Reshaping a nanobody against a stress-response A/B barrel protein

The site on this bacterial stress-response A/B barrel domain-containing protein posed a mixed chemical problem. Its largely helical surface set leucines and alanines among polar and positively charged side chains, so a binder had to cover greasy patches without stranding groups that prefer water. All structures and binding effects here are model predictions, and experiments might show something different.

Target sequence: MNVFDRRLFVSAALATGTLAGGPALAAQSPPDRKTQEAAPVIHHVFFWLKNPGSPTDRDLLISGLRTLKAIDVVRQLHIGVPASTEKRDVVDNSYDVSELMIFDSVEDQGRYQTHPLHLAFVKQCGHLWEKVVVYDTLEV

Starting nanobody: EVQLVESGGGLVQAGGSLRLSCAASGSISRIDAMGWYRQAPGKQRVVVASIFLLGTTSYSNSVKGRFTISRDNAKNTVYLQMNSLKPEDTAVYYCWLVDRDFDLYWGQGTQVTVSS

Predicted complex (target, then binder):
């Protein structure tokens, strides 16, 4: 009896071999696992300065943040301050400077974290802030 | 608009030295940082060295102790002194500049080839 109805078999072979060499499928298939994990990452950072009333310290932090644009995996960089939107309990305007970055993937965000220019930014500017909060978000 | 012009690349034997220059010209606002990337054949572009507004420098581990970045603010020029060159340093070296207006500029690149 039978596994000969190993139609599963043929199906397994057919399924795997359906377009095993088929350029139609292969050409259209997502190329690799990295692509599946390549969903954009929104990296949103909020800084509280040690001297929150100091325009000098704020401007130095912003200048340091601008240098991060030279990091190749950073697709977008937006630097901001609290906006003058309507005051609401859910609006947290306690931070002094925000940094918003877009990466193509979690892997690229990881390469940013260890990038020499990012490490140099932290070394140069880390004395300016007392608190940093980071939200890393997968785009859906 | 800023233009970056690199010079000083070339062929050198292992253990030798080269000095790269990159001059910025045009409508230059305050420079927040300048630096160098390199791209070896078949590899991704990687950072080499950077110099920031207040003079702080940074180097990749592969060049630290052998390369020195410096700049001449009067000439808006950054330099990369490359000593003790190795074949692994063979690459196209690109100058870059970030100004206060959030603009990033790149040079065309200069070839450095280190032969054994």

Numbering runs sequentially along each chain rather than following an antibody scheme. At the start, the nanobody's CDR1 lay by target Ser63 and Arg66, CDR2 reached Leu60, Ala120 and Gln124, and CDR3 covered Arg66, Lys69 and Ala70. Every mutation was in the nanobody, and each mutant was compared with the template, the best design up to that point.

The first mutant combined F52L and S58A in CDR2. Phe52 had rested against target Thr67, Ala120 and Gln124, while Ser58 grazed Pro116 and Ala120. Predicted affinity increased, and this became the template. Leu52 lost Thr67, but Ala58 met Pro116 and the binder's Thr56 gained a hydrogen bond to Gln124. The smaller side chains may have let the loop settle closer.

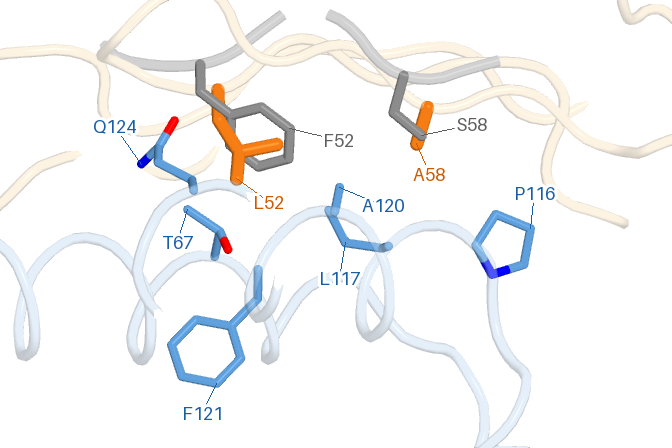
F52L and S58A near Thr67, Pro116, Ala120 and Gln124, with old side chains gray, new ones orange and target residues blue. Here and below, any dashes link polar atoms that lie close in one sampled model; the text counts only contacts that most of the models share.

R100Y and L104F altered CDR3, where Arg100 made a backbone hydrogen bond to target Arg66 and Leu104 lay against Lys69 and Ala70. Predicted affinity fell sharply, and no reliable pose emerged. A rigid ring at 104 may have fitted poorly.

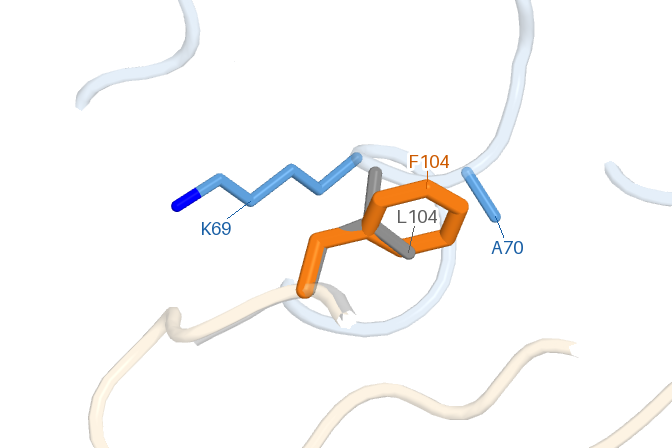
L104F beside target Lys69 and Ala70.

S50R and L54K put two positive charges into CDR2. Ser50 had just reached target Leu117, and Leu54 contacted Leu60 and Gln124. The predicted effect was strongly negative, with the binder's placement uncertain. Long charged chains probably suited these nonpolar neighbours badly.

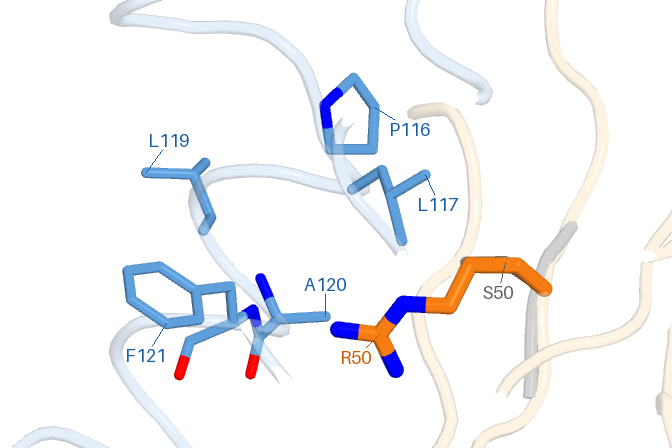
S50R near target Pro116, Leu117 and Ala120.

Another mutant carried L53I, L54Y, T56S and F102Y. Leu53 had skimmed target Ser63 and Gln124, Leu54 touched Leu60, Thr56 hydrogen-bonded to Gln124, and Phe102 nestled among Arg66, Lys69, Leu77 and Ile79. By the model, it was far less likely to bind. Without a dependable complex, the loss could not be traced to any one mutation.

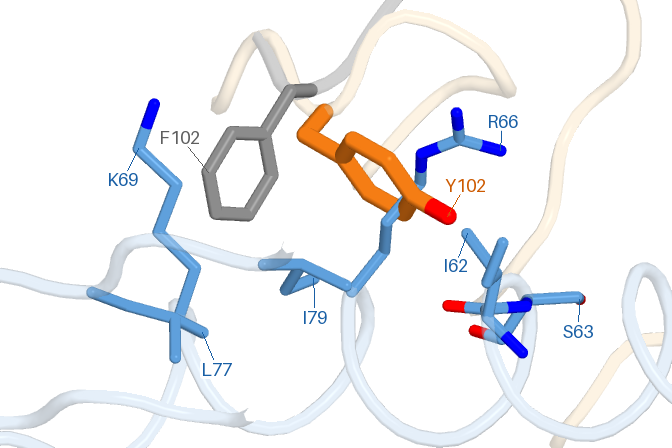
F102Y among target Arg66, Lys69, Leu77 and Ile79.

S50Y with L54Q revisited the serine near target Leu117 and the leucine against Leu60 and Gln124. The pair was predicted to impair binding severely and gave no clear pose. Tyrosine may have needed more room than position 50 offered.

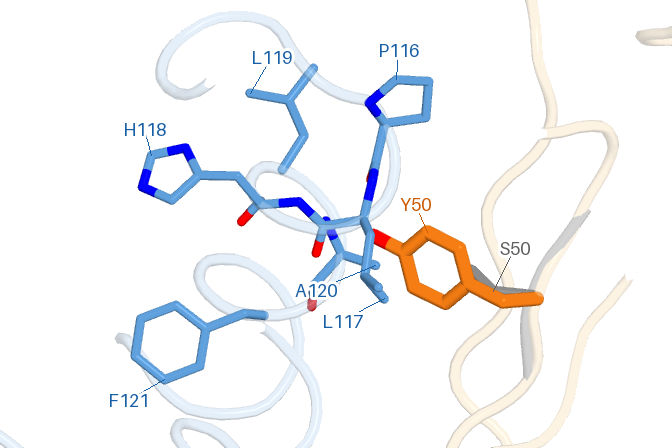
S50Y near target Pro116, Leu117 and Ala120.

D32E and L52E replaced a CDR1 aspartate hydrogen-bonded to target Ser63 and the leucine against Ala120 and Gln124. Predicted affinity decreased. The nanobody docked differently, with Glu32 at Pro116 and Glu52 hydrogen-bonded to His115 but close to the like-charged Asp72. A carboxylate at 52 was plausibly hard to bury in the original pose.

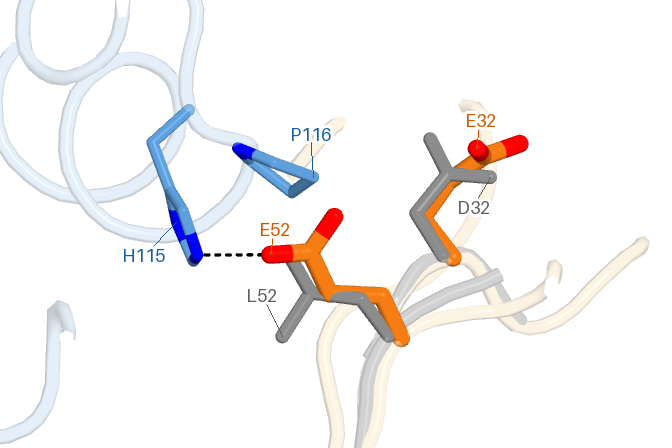
L52E and D32E with target His115 and Pro116.

L52F, A58N, R100E and F102A came together. Leu52 had touched target Ala120 and Gln124, Ala58 touched Pro116, Arg100 bonded to Arg66 through its backbone, and Phe102 reached Arg66, Lys69, Leu77 and Ile79. The predicted effect was positive, making this the template. Phe52 regained Thr67, Asn58 met Ala120, and Glu100 and Ala102 preserved the backbone bonds to Arg66 and Lys69. Reversing a positive charge near Arg66 may have helped, although no mutation was isolated.

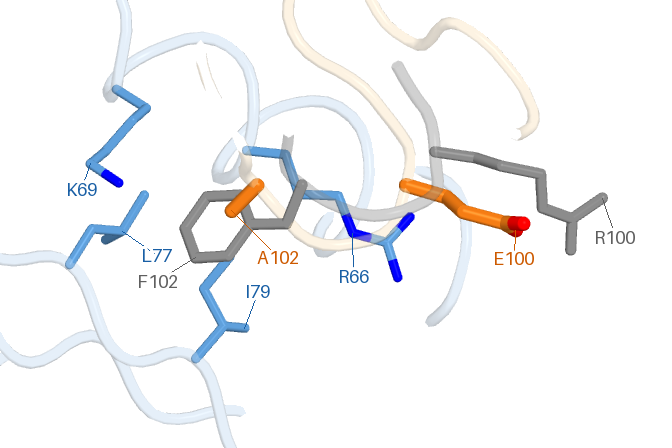
F102A and R100E near target Arg66, Lys69, Leu77 and Ile79.

F52M, L53Y, L54G and V98G changed the ring against target Thr67, Ala120 and Gln124, two leucines brushing Ser63 and Leu60, and a CDR3 valine against Arg66 and Lys69. Predicted affinity dropped steeply, and no pose was convincing. The glycines probably removed packing and loosened both loops.

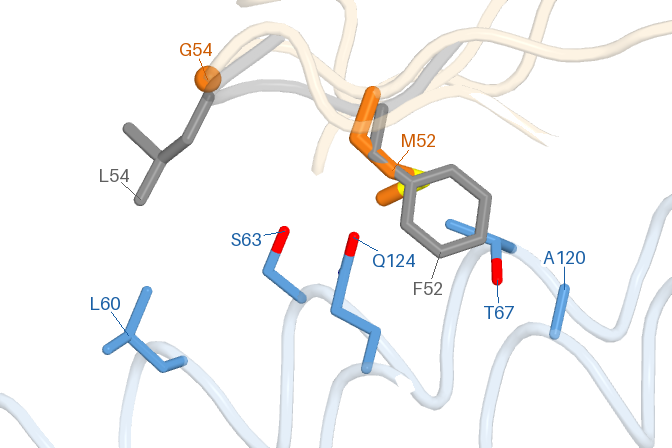
F52M and L54G near target Leu60, Thr67, Ala120 and Gln124.

S50E and L104F exchanged the serine bordering target Leu117 and the leucine on Lys69 and Ala70. The model made binding much less likely and could not place the nanobody reliably. Either a charge beside Leu117 or the added ring could have been responsible.

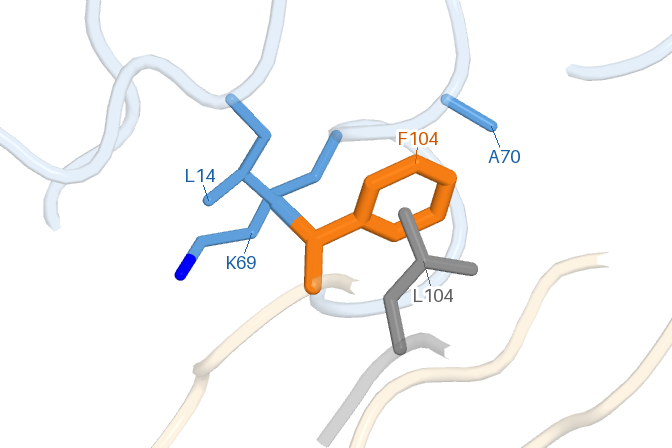
L104F with target Leu14, Lys69 and Ala70.

L54Q and D99N affected residues that now only brushed target Leu60 and Arg66, respectively. Predicted affinity was essentially unchanged, and the template stayed. Gln54 lightly touched Leu60 and Gln124, while Asn99 still skimmed Arg66. Both positions seemed peripheral, which cast more suspicion on S50Y in the earlier pairing with L54Q, though the template had since changed.

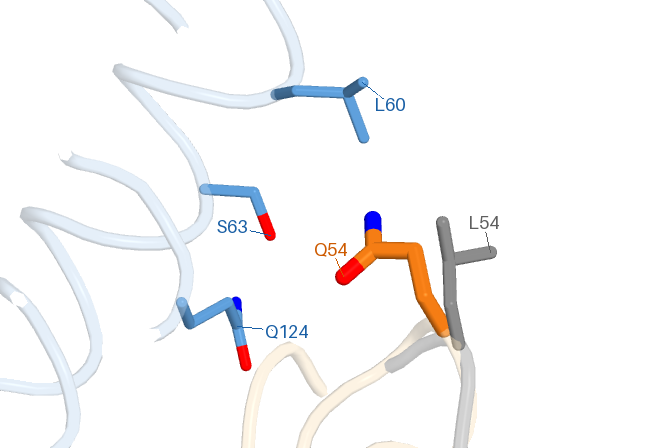
L54Q near target Leu60, Ser63 and Gln124.

D32S and L53S shortened two side chains. Asp32 had touched target Ser63 and formed a salt bridge with Arg66, while Leu53 grazed Ser63. The mutations were predicted to impair binding greatly, leaving the pose unresolved. Losing the salt bridge may have mattered in this template.

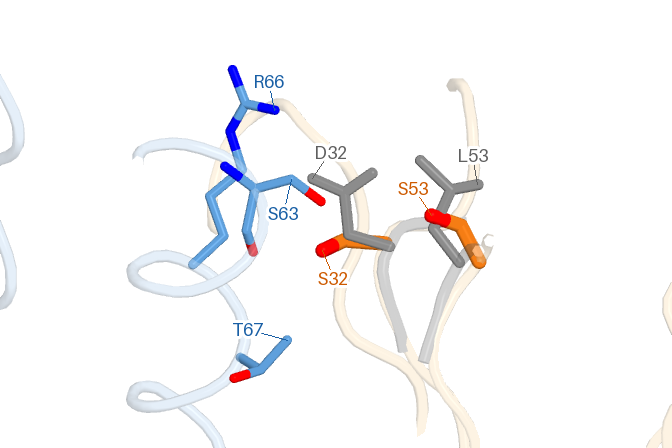
D32S and L53S near target Ser63, Arg66 and Thr67.

N58T and L104F replaced the asparagine against target Ala120 and the leucine against Lys69 and Ala70. The predicted effect was very negative, with no trustworthy complex. Phe104 had now failed with three different partners, suggesting that the ring itself was at fault.

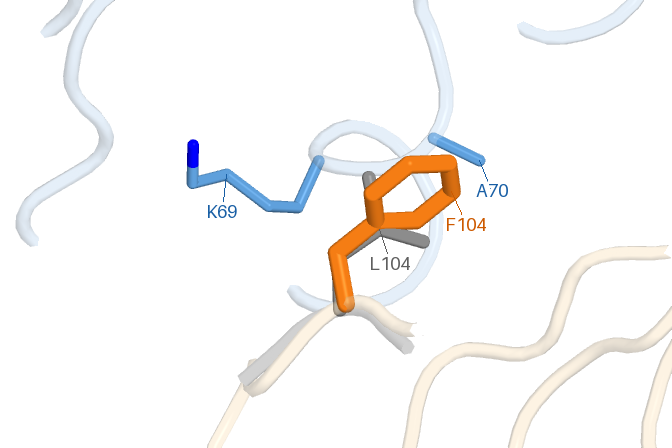
L104F next to target Lys69 and Ala70.

D32S and L104Y changed the salt-bridge partner of target Arg66 and that same leucine over Lys69 and Ala70. Predicted affinity decreased heavily, and docking was uncertain. Both suspected liabilities, a missing charge and an aromatic ring, were present.

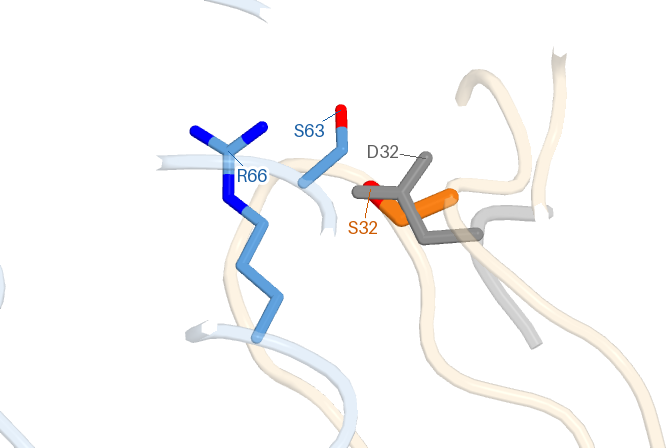
D32S beside target Ser63 and Arg66.

S50D and E100I altered the serine near target Leu117 and the glutamate whose backbone bonded to Arg66. By the model, this mutant was much less likely to bind and had no settled pose. Even a short acid may have been unwelcome beside Leu117, and isoleucine removed a negative charge near Arg66.

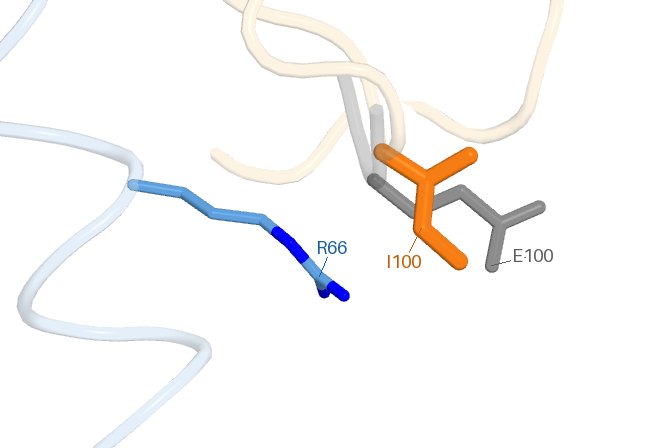
E100I beside target Arg66.

F52G and T56P replaced the ring against target Thr67, Ala120 and Gln124 and the threonine hydrogen-bonded to Gln124. A large loss of affinity was predicted, without a credible binding mode. Glycine presumably left a cavity, while proline lacked the hydroxyl and constrained the loop.

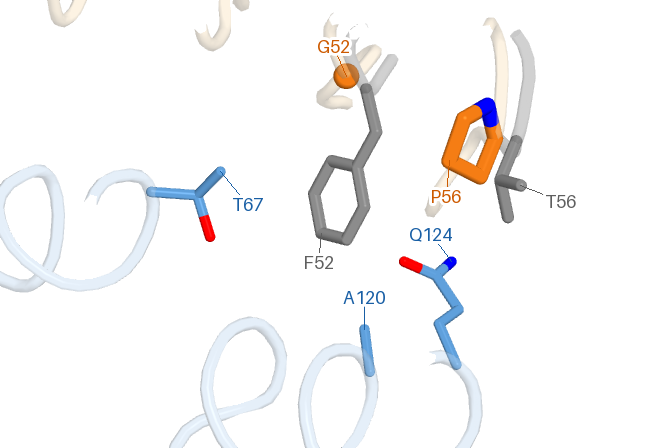
F52G and T56P near target Thr67, Ala120 and Gln124.

D101Y and L104M changed a CDR3 aspartate grazing target Arg66 and the leucine on Lys69 and Ala70. The pair was predicted to impair binding. Met104 kept both contacts and Tyr101 found no stable partner, but Ala102 lost its backbone bond to Lys69 and Asp32 its contact with Ser63. Flexible methionine apparently fitted more easily than a ring, though CDR3 may have been disturbed.

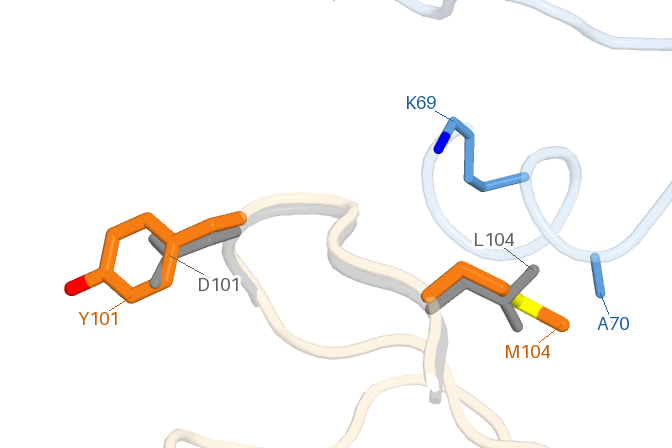
L104M and D101Y near target Lys69 and Ala70.

I31G was paired with D101Y. Ile31 in CDR1 had no persistent target contact, and Asp101 only skimmed Arg66. Predicted affinity rose greatly, and the mutant became the template. The pose shifted, and the Gly31 backbone hydrogen-bonded to target Ser63 and Arg66. The Asp32 salt bridge disappeared, as did the unfavorable approach of the binder's Arg30 to Arg66. Tyr101 again had no lasting contact, so the likelier explanation was that glycine let the main chain approach the helix.

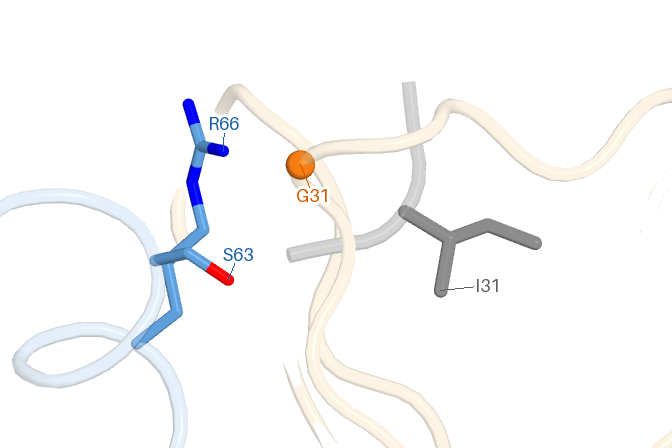
I31G beside target Ser63 and Arg66.

G55D in CDR2 and Y101D in CDR3 changed two residues with no regular target contact. The mutations were predicted to improve binding and were kept. Neither aspartate engaged the target, yet Phe52 gained contact with Gln124, Glu100 met Arg66, and Ala102 recovered its backbone bond to Lys69. Direct contacts did not explain this gain; loop shape or added negative charge near a basic site may have contributed.

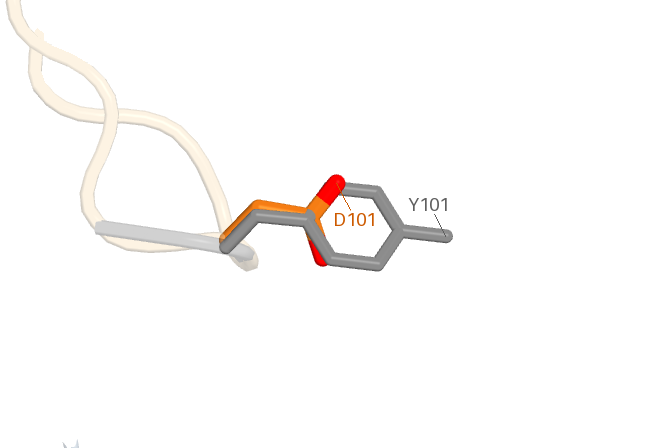
Y101D, with no target residue close enough to be drawn.

That mutant was the best overall, with a confidently modelled interface and much higher predicted affinity than the start. Its net mutations were I31G, G55D, S58N, R100E and F102A.

Final nanobody: EVQLVESGGGLVQAGGSLRLSCAASGSISRGDAMGWYRQAPGKQRVVVASIFLLDTTNYSNSVKGRFTISRDNAKNTVYLQMNSLKPEDTAVYYCWLVDEDADLYWGQGTQVTVSS

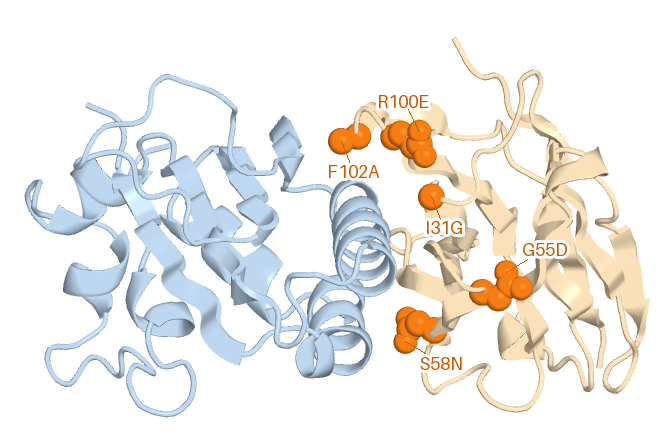
The final complex, with the target pale blue, the nanobody pale orange and side chains that differ from the start as orange spheres.

The predictions favored a binder that brought its backbone close to the target's polar groups. Gly31 bonded to target Ser63 and Arg66, Thr57 to Gln124, and Ala102 to Lys69, with small residues suiting positions 31 and 102. Nonpolar packing carried much of the rest. A hydrophobic side chain at 52, phenylalanine in the best design, spanned target Leu60, Thr67 and Gln124. The binder's Tyr37, Val47 and Trp96, never varied, covered Ala70 and Leu117 between them, while Val98 and Leu104 lay against Lys69. Acidic residues at 55, 100 and 101 were compatible with this basic site, whereas the Asp32 salt bridge became dispensable once the pose shifted.

The predictions argued against aromatic rings at 104, bulky or charged replacements for Ser50, and glycine or glutamate at 52. Because those mutations always came with others, these warnings remained inferences, strongest at 50 and 104, where the pattern recurred.